# Changing a nanobody's side chains against a MoaD/ThiS family protein

The target was a bacterial MoaD/ThiS family protein.

Target sequence: MKVIVESNLHISTLFEPPMEVELEGDGSLQSLLARLNERCRSIRFLEGGSVGDDVHEIVVNGQDLFSMPQGLDTPLREGDRVKVEVYMDPLGGG

Starting nanobody, numbered sequentially along its chain: QVQLQESGGGLVQAGGSLRLSCAASGGTFSNLILGWFRQAPGKEREFVAASLISGGLIYYADSVRGRFTISRDNAKNTVYLEMNSLKPEDTAVYYCAATERRTYRTYRENLYDFWGQGTQVTVSS

Modelled complex:
Amino acid sequence: MKVIVESNLHISTLFEPPMEVELEGDGSLQSLLARLNERCRSIRFLEGGSVGDDVHEIVVNGQDLFSMPQGLDTPLREGDRVKVEVYMDPLGGG
Amino acid sequence: QVQLQESGGGLVQAGGSLRLSCAASGGTFSNLILGWFRQAPGKEREFVAASLISGGLIYYADSVRGRFTISRDNAKNTVYLEMNSLKPEDTAVYYCAATERRTYRTYRENLYDFWGQGTQVTVSS
């Protein structure tokens, strides 16, 4: 299935939101974060089975993950929109 | 004004099990991130486990993953730490902690605004 990923992160050729990401496996939010780790290895989206240390916010179809009862096991569906915001170092780019 | 009260500590043999409880009062329990920390003599306090509001996201320190289980009972305003396969190195004062802040960085001690007084767990060999 394919989901749409939104983010404040943009890295030419590697991570260009909004972008379609194809999911394999169980189609869970955890599977999506693992795919993002593979796509952009400099950002820890998933770490030790949990939300990675570089992630500030995750929103699934407008709902904040923080409050979702299934957490990272939340099932995704074709066309779902997932926003993944990361911490930005004010001096990191410069 | 969240108040936290731990119970269930004690002496247990290596390989044994123990369940800690932390009763919360004041504030709104359903809005809390709840965490467990521990401090062994001569060491800094370290993160053990945390549960987000809904219980959908749970975090464990690597040293306890697979042996400890955090859970919460919103009807009783209580968070639990079930400790199995206990080792002498688990000997520590265990603290319950809480915050109303919203973050995934639950291992950070300075996140937590409310703390219990601690309960002693001693694991004999």

All structures and shifts in binding described here were computed from predicted interfaces, and none was measured.

## 1. I33V + Y107L

With I33V + Y107L, the modelled interaction got weaker, so the starting nanobody remained the current lead. Its I33, in CDR1, had rested against target F66, while its Y107, in CDR3, had hydrogen-bonded to target D53. Valine is shorter and leucine has no hydroxyl, so either change may have hurt, but the mutant could not be placed reliably on the target.

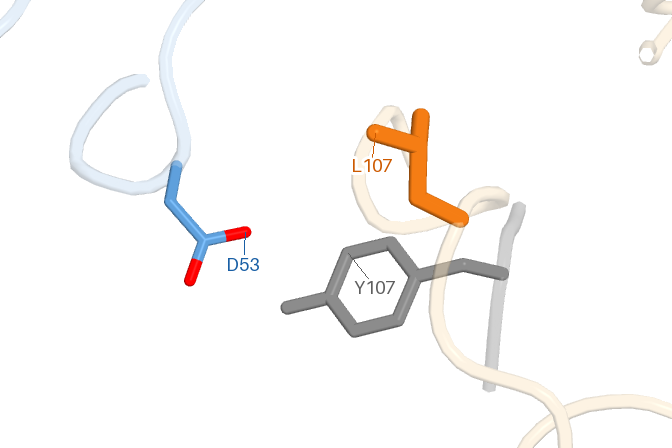
Y107L is shown beside target D53, with the old side chain gray, the new one orange and the target blue. Each close-up shows one of several predicted models, with close polar atoms joined by dashes; the description keeps to bonds found in a majority of the models.

## 2. G56S

The G56S mutant was predicted to bind more tightly and became the current lead. In CDR2, the glycine had only grazed a target loop. Serine hydrogen-bonded to the backbone of target P69 and G71 and lay against Q70. A small polar residue can reach exposed backbone without crowding it, which probably explained the gain.

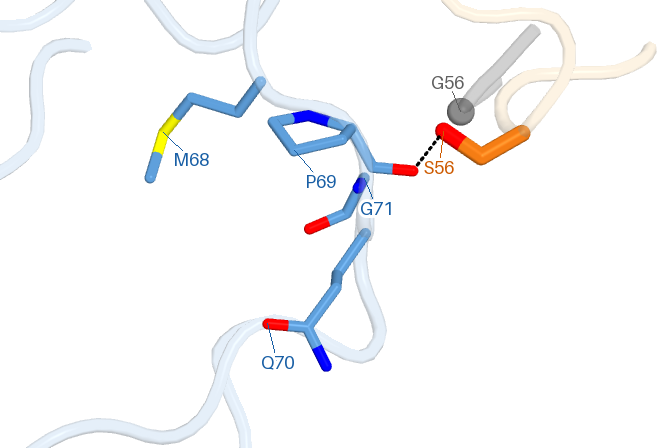
G56S is shown with target M68, P69, Q70 and G71.

## 3. I53F + R102A

Predicted affinity decreased with I53F + R102A, and neither change was kept. Binder positions 53, in CDR2, and 102, in CDR3, touched target F66 both before and after. Elsewhere, binder Y104 gained contact with target V55, but binder S56 lost its hydrogen bonds to target P69 and G71. Reshaping the side chains around F66 may have shifted CDR2.

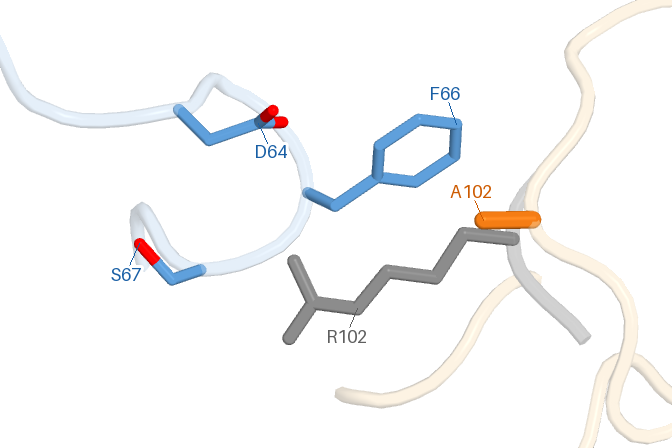
R102A appears beside target D64, F66 and S67.

## 4. L52D + Y107R

L52D + Y107R made the modelled interaction stronger, and both changes joined G56S in the current lead. Binder position 107 exchanged its hydrogen bond to target D53 for a salt bridge with E47 and hydrogen bonds to the backbone of E47 and V51. Binder R108 now paired with target D53, despite lying near the target's positive R44.

In CDR2, D52 gave up leucine's contact with target F66, and binder S56 lost its bonds to target P69 and G71. Better charge pairing in CDR3 plausibly outweighed those losses, although the changes were not tested separately.

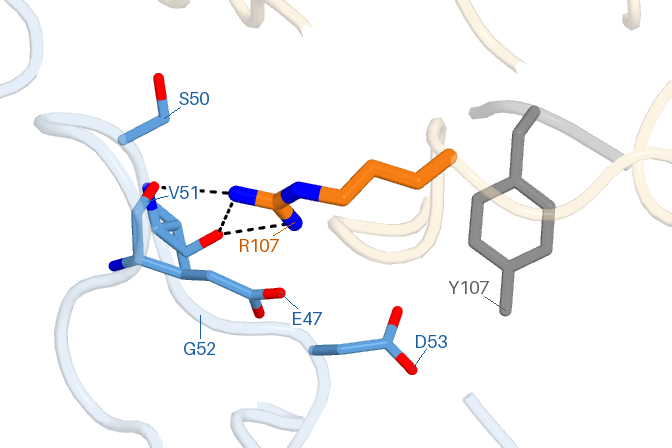
Y107R is drawn with target E47, V51 and D53.

## 5. Y59N + R107E

Y59N + R107E was predicted to bind far more weakly than the current lead and was dropped. Binder Y59, in CDR2, had leaned on target S50, and binder R107 had paired with target E47. No dependable structure emerged, but glutamate would be expected to repel E47, and asparagine offers less packing surface than tyrosine.

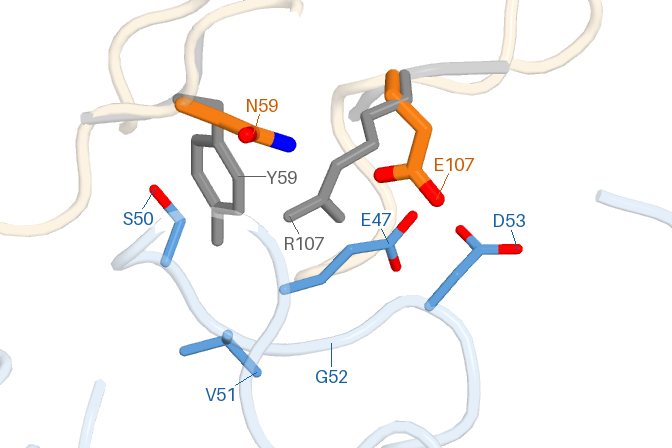
R107E and Y59N are overlaid on the earlier pose near target E47, S50 and D53.

## 6. L57A

L57A sharply decreased predicted affinity, so the current lead stood. This CDR2 leucine had nestled against target L65, G71 and L72, and with alanine the model found no convincing arrangement. A methyl group was probably too small to cover that hydrophobic patch.

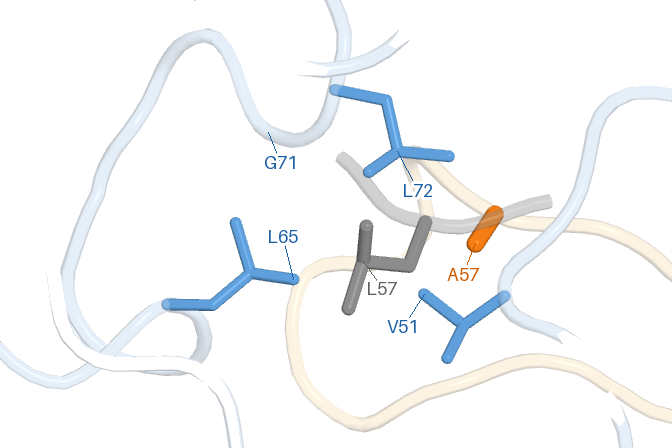
L57A is shown among target V51, L65, G71 and L72.

## 7. R108L

After R108L, the modelled interaction got much weaker, and arginine was retained. This CDR3 residue had formed a salt bridge with target D53 while sitting close to target R44. Leucine left the binding geometry uncertain, suggesting that the salt bridge was worth more than any relief from the nearby like charge.

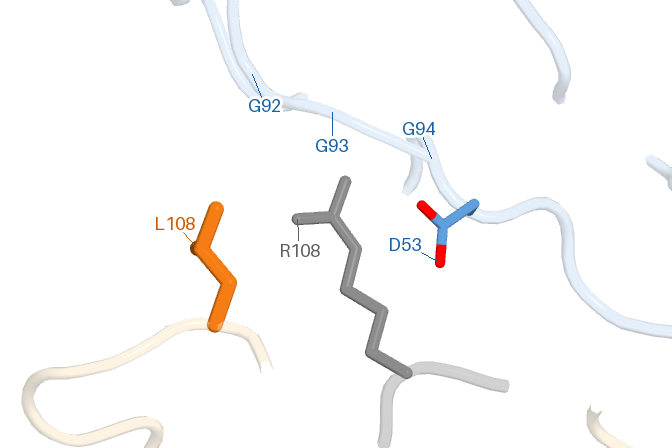
R108L is superimposed on the earlier pose with target D53, G92, G93 and G94.

## 8. R105H + R107Y

The R105H + R107Y mutant was predicted to bind much more weakly and was set aside. In CDR3, R105 had held target D53 by a salt bridge and a backbone hydrogen bond and touched Y87, while binder R107 had engaged target E47. The new contacts could not be established. Mostly neutral histidine and neutral tyrosine would both be poor substitutes for arginine beside these acids.

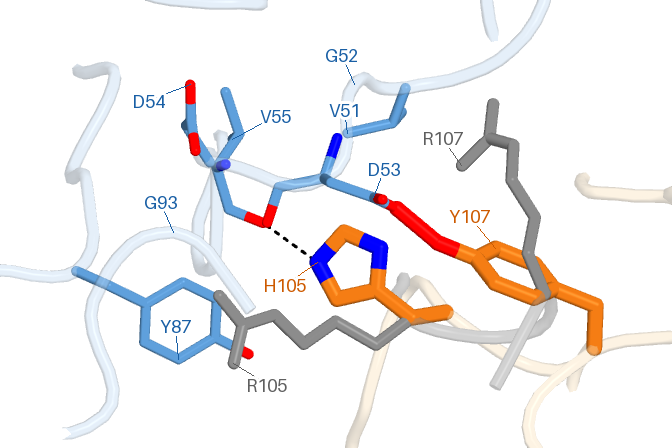
R105H and R107Y appear with target V51, D53, D54 and Y87.

## 9. L34M + S56P

With L34M + S56P, predicted affinity decreased, leaving the current lead in place. Binder position 34, in CDR1, made no lasting target contact with either side chain. Binder S56 had by now been hydrogen-bonding to the backbone of target M68 and touching P69. Proline instead met target G71, which binder L57 no longer contacted. Proline cannot donate a hydrogen bond and constrains a loop, a plausible cost, though an indirect effect of L34M remained possible.

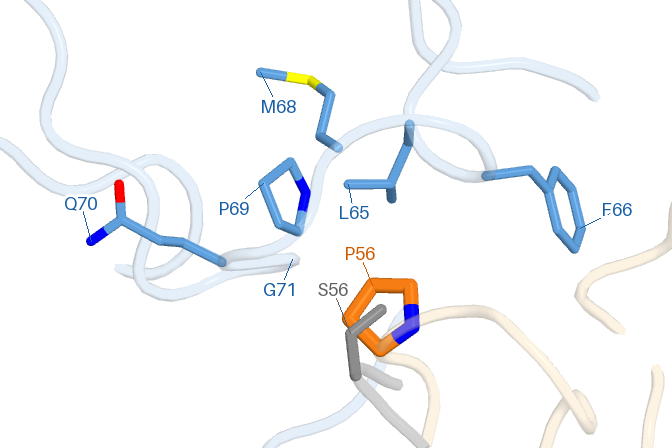
S56P is drawn beside target M68, P69, Q70 and G71.

## 10. R102N

R102N weakened the modelled interaction and was not carried forward. Arginine and asparagine both lay against target F66, so the contacts did not explain the loss. Arginine's length or positive charge may have suited this spot near target D64.

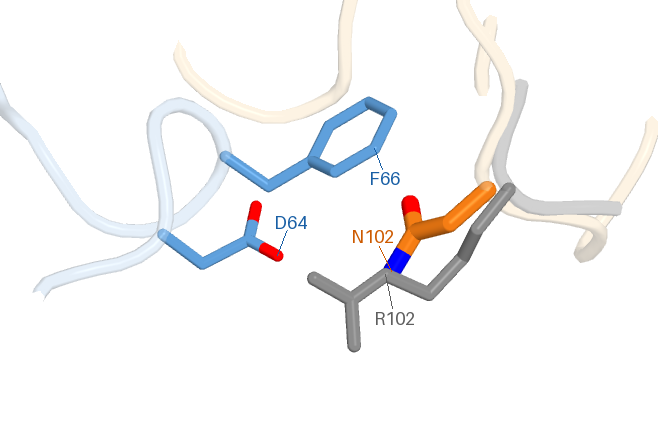
R102N is shown next to target D64 and F66.

## 11. R102V + R107L

R102V + R107L brought a large decrease in predicted affinity, and the current lead kept both arginines. Binder R102 had covered target F66, and binder R107 had bonded to target E47 and V51. The mutant had no trustworthy placement. Its hydrophobic side chains could supply neither charge nor hydrogen bonds, which probably mattered on this acidic surface.

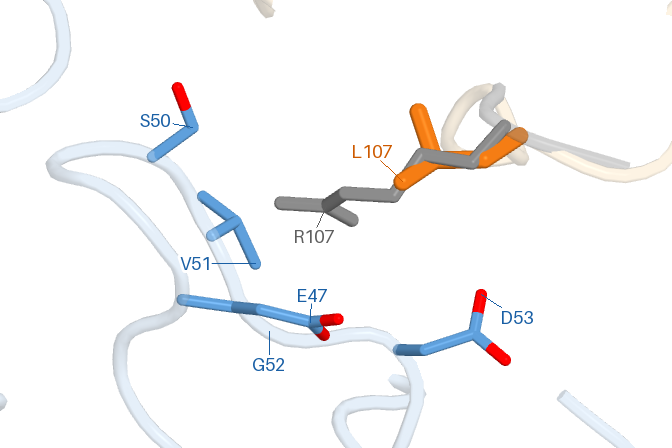
R107L is laid over the earlier pose beside target E47, V51 and D53.

## 12. S54R + T106V

The S54R + T106V mutant was predicted to bind more tightly and took over as the current lead. In CDR2, serine had made no consistent target contact, whereas the longer arginine reached target S67. Binder position 106, in CDR3, had no steady partner before or after. The added contact offered the simplest explanation, but valine might also have helped by shaping its loop.

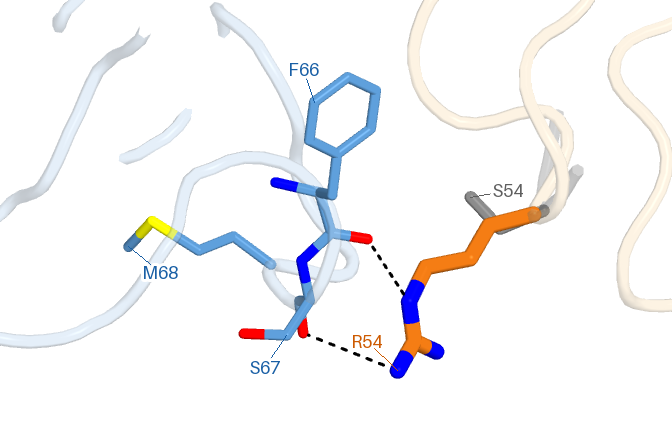
S54R appears alongside target F66, S67 and M68.

## 13. Y59V + R105Y

Y59V + R105Y made the modelled interaction far weaker and was discarded. Binder Y59 had contacted target S50, and binder R105 had lain against target D53 and Y87, hydrogen-bonding to the D53 backbone. The mutant complex was too uncertain to interpret. Losing the ring at binder position 59, the positive charge at 105, or both could have been responsible.

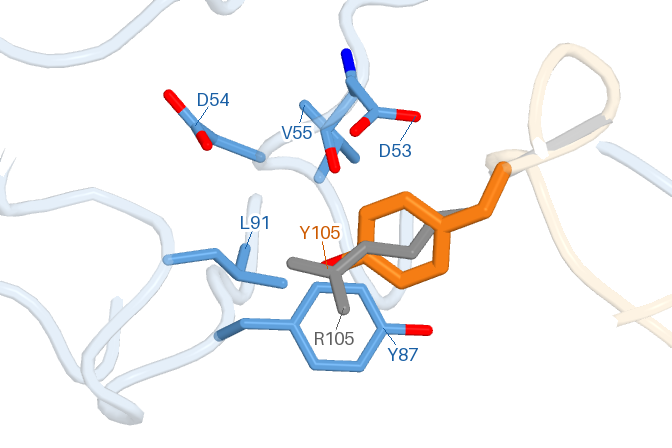
R105Y is overlaid on the earlier pose with target D53, D54 and Y87.

## 14. R102K

R102K left predicted affinity essentially unchanged, and the current lead kept arginine. Lysine preserved the contact with target F66 and added a salt bridge with target D64, without a net benefit. Together with the loss seen for asparagine, this suggested that a long, positive side chain suited the position.

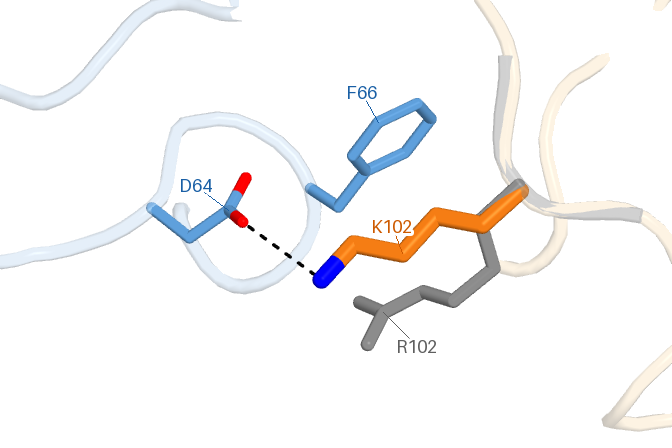
R102K is drawn with target D64 and F66.

## 15. L57I + L111I

Predicted affinity increased with L57I + L111I, and both changes entered the current lead. Binder L57 had touched target L65, G71 and L72, whereas isoleucine kept only L65. Binder position 111, in CDR3, had no persistent target contact in either form. The contacts did not account for the gain, though isoleucine's different branching might have favored a useful shape in either loop.

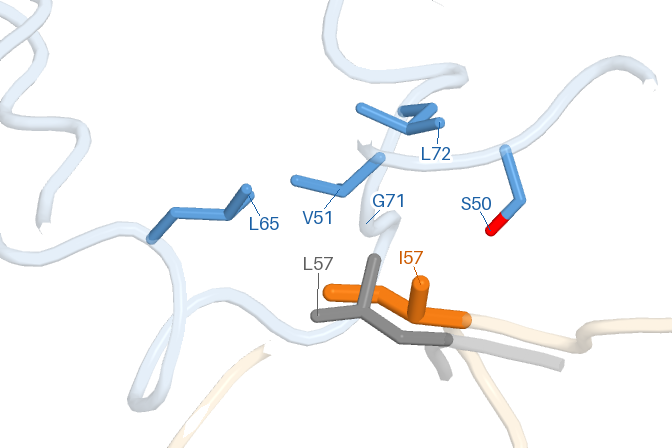
L57I is shown near target V51, L65, G71 and L72.

## 16. S56P + I57L

S56P + I57L was predicted to bind more weakly, so the current lead stayed. Binder S56 had only brushed the target loop, while proline pressed against target P69 and G71. The restored leucine touched target F66 as well as L65, but binder R54 lost target S67. Closer packing at the changed positions may have come at the expense of the rest of CDR2.

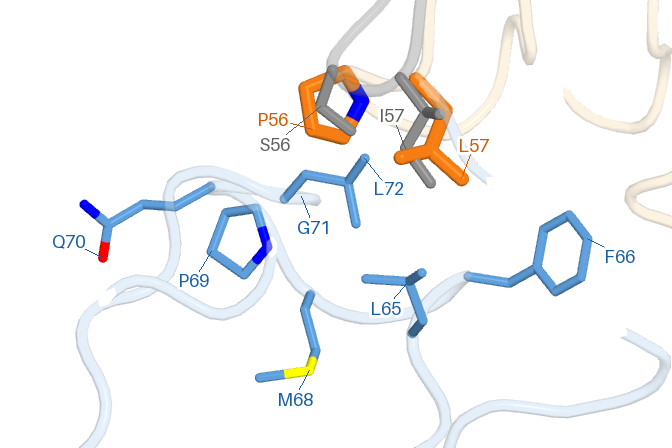
S56P and I57L appear with target L65, F66, P69 and G71.

## 17. Y59N + R102G

With Y59N + R102G, the modelled interaction got much weaker, and the pair was rejected. Binder Y59 and R102 had rested on target S50 and F66, respectively, and the model could not settle on a complex without them. Both changes removed substantial side-chain surface, and glycine may also have loosened CDR3.

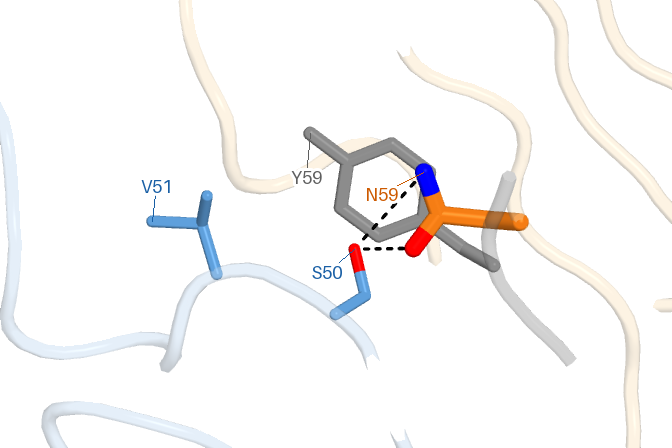
Y59N is shown beside target S50 and V51.

## 18. I57N

I57N decreased predicted affinity, and isoleucine stayed in the current lead. It had sat against target L65, whereas asparagine only skimmed target L65, G71 and L72. A polar amide is a poor match for leucines, so this result, like the one for alanine, pointed to a need for hydrophobic bulk here.

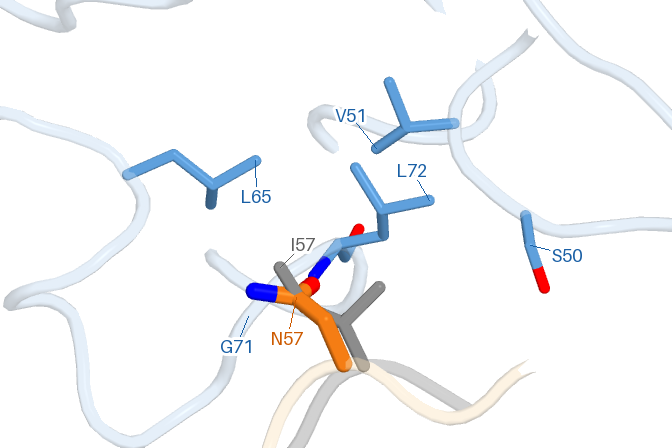
I57N is drawn among target V51, L65, G71 and L72.

## 19. S56M + R105V

The S56M + R105V mutant was predicted to bind far more weakly and was not adopted. Binder S56 had made only glancing contact with the target loop, but binder R105 had formed a salt bridge and a backbone hydrogen bond with target D53. No reliable complex was obtained. Losing arginine seemed the likelier cause, although methionine might also have crowded the loop.

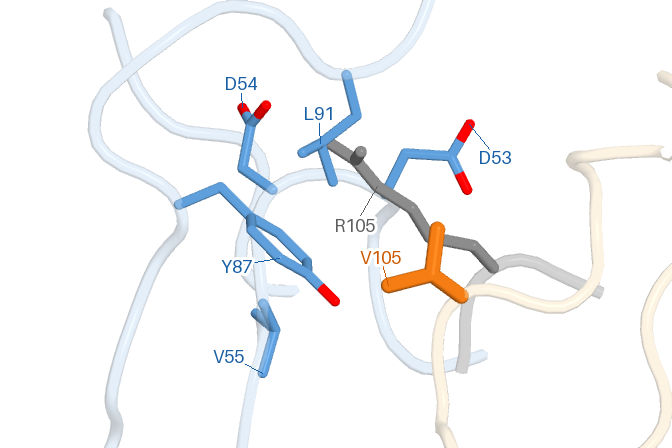
R105V appears with target D53, D54, V55 and Y87.

## The resulting design and what the target wants

The best design was mutant 15, which carried L52D + S54R + G56S + L57I + T106V + Y107R + L111I. It was predicted to bind far more tightly than the starting nanobody, and its interface was modelled with confidence.

Final sequence: QVQLQESGGGLVQAGGSLRLSCAASGGTFSNLILGWFRQAPGKEREFVAASDIRGSIIYYADSVRGRFTISRDNAKNTVYLEMNSLKPEDTAVYYCAATERRTYRVRRENIYDFWGQGTQVTVSS

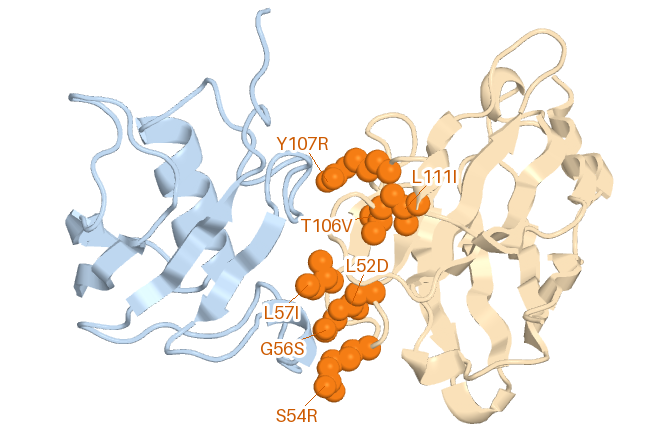
The whole final complex is shown with the target pale blue, the binder pale orange and the side chains that differ from the start as orange spheres.

The predictions favored a positive CDR3 facing the target's acidic loop, with binder R105 and R108 paired to target D53 and binder R107 to target E47. At binder position 102, against target F66, they favored arginine or lysine. Binder Y104, never changed, spread its aromatic side chain across target V51, V55, H56, E57, L65 and F66.

In CDR2, the predictions favored a bulky aliphatic residue at 57 against target L65, and serine over glycine at 56. Binder R54 on target S67 and binder Y59 on target S50 also fitted, though neither was tested alone. The backbone of binder I58 hydrogen-bonded to target S50, and framework R65 bonded to the backbone of target G48.

The predictions disfavored removing or reversing the positive charges at binder positions 102, 105, 107 and 108, and making position 57 small or polar. Mutants with proline at 56 or a smaller residue at 59 also fared poorly, although each carried another change that could have shared the blame.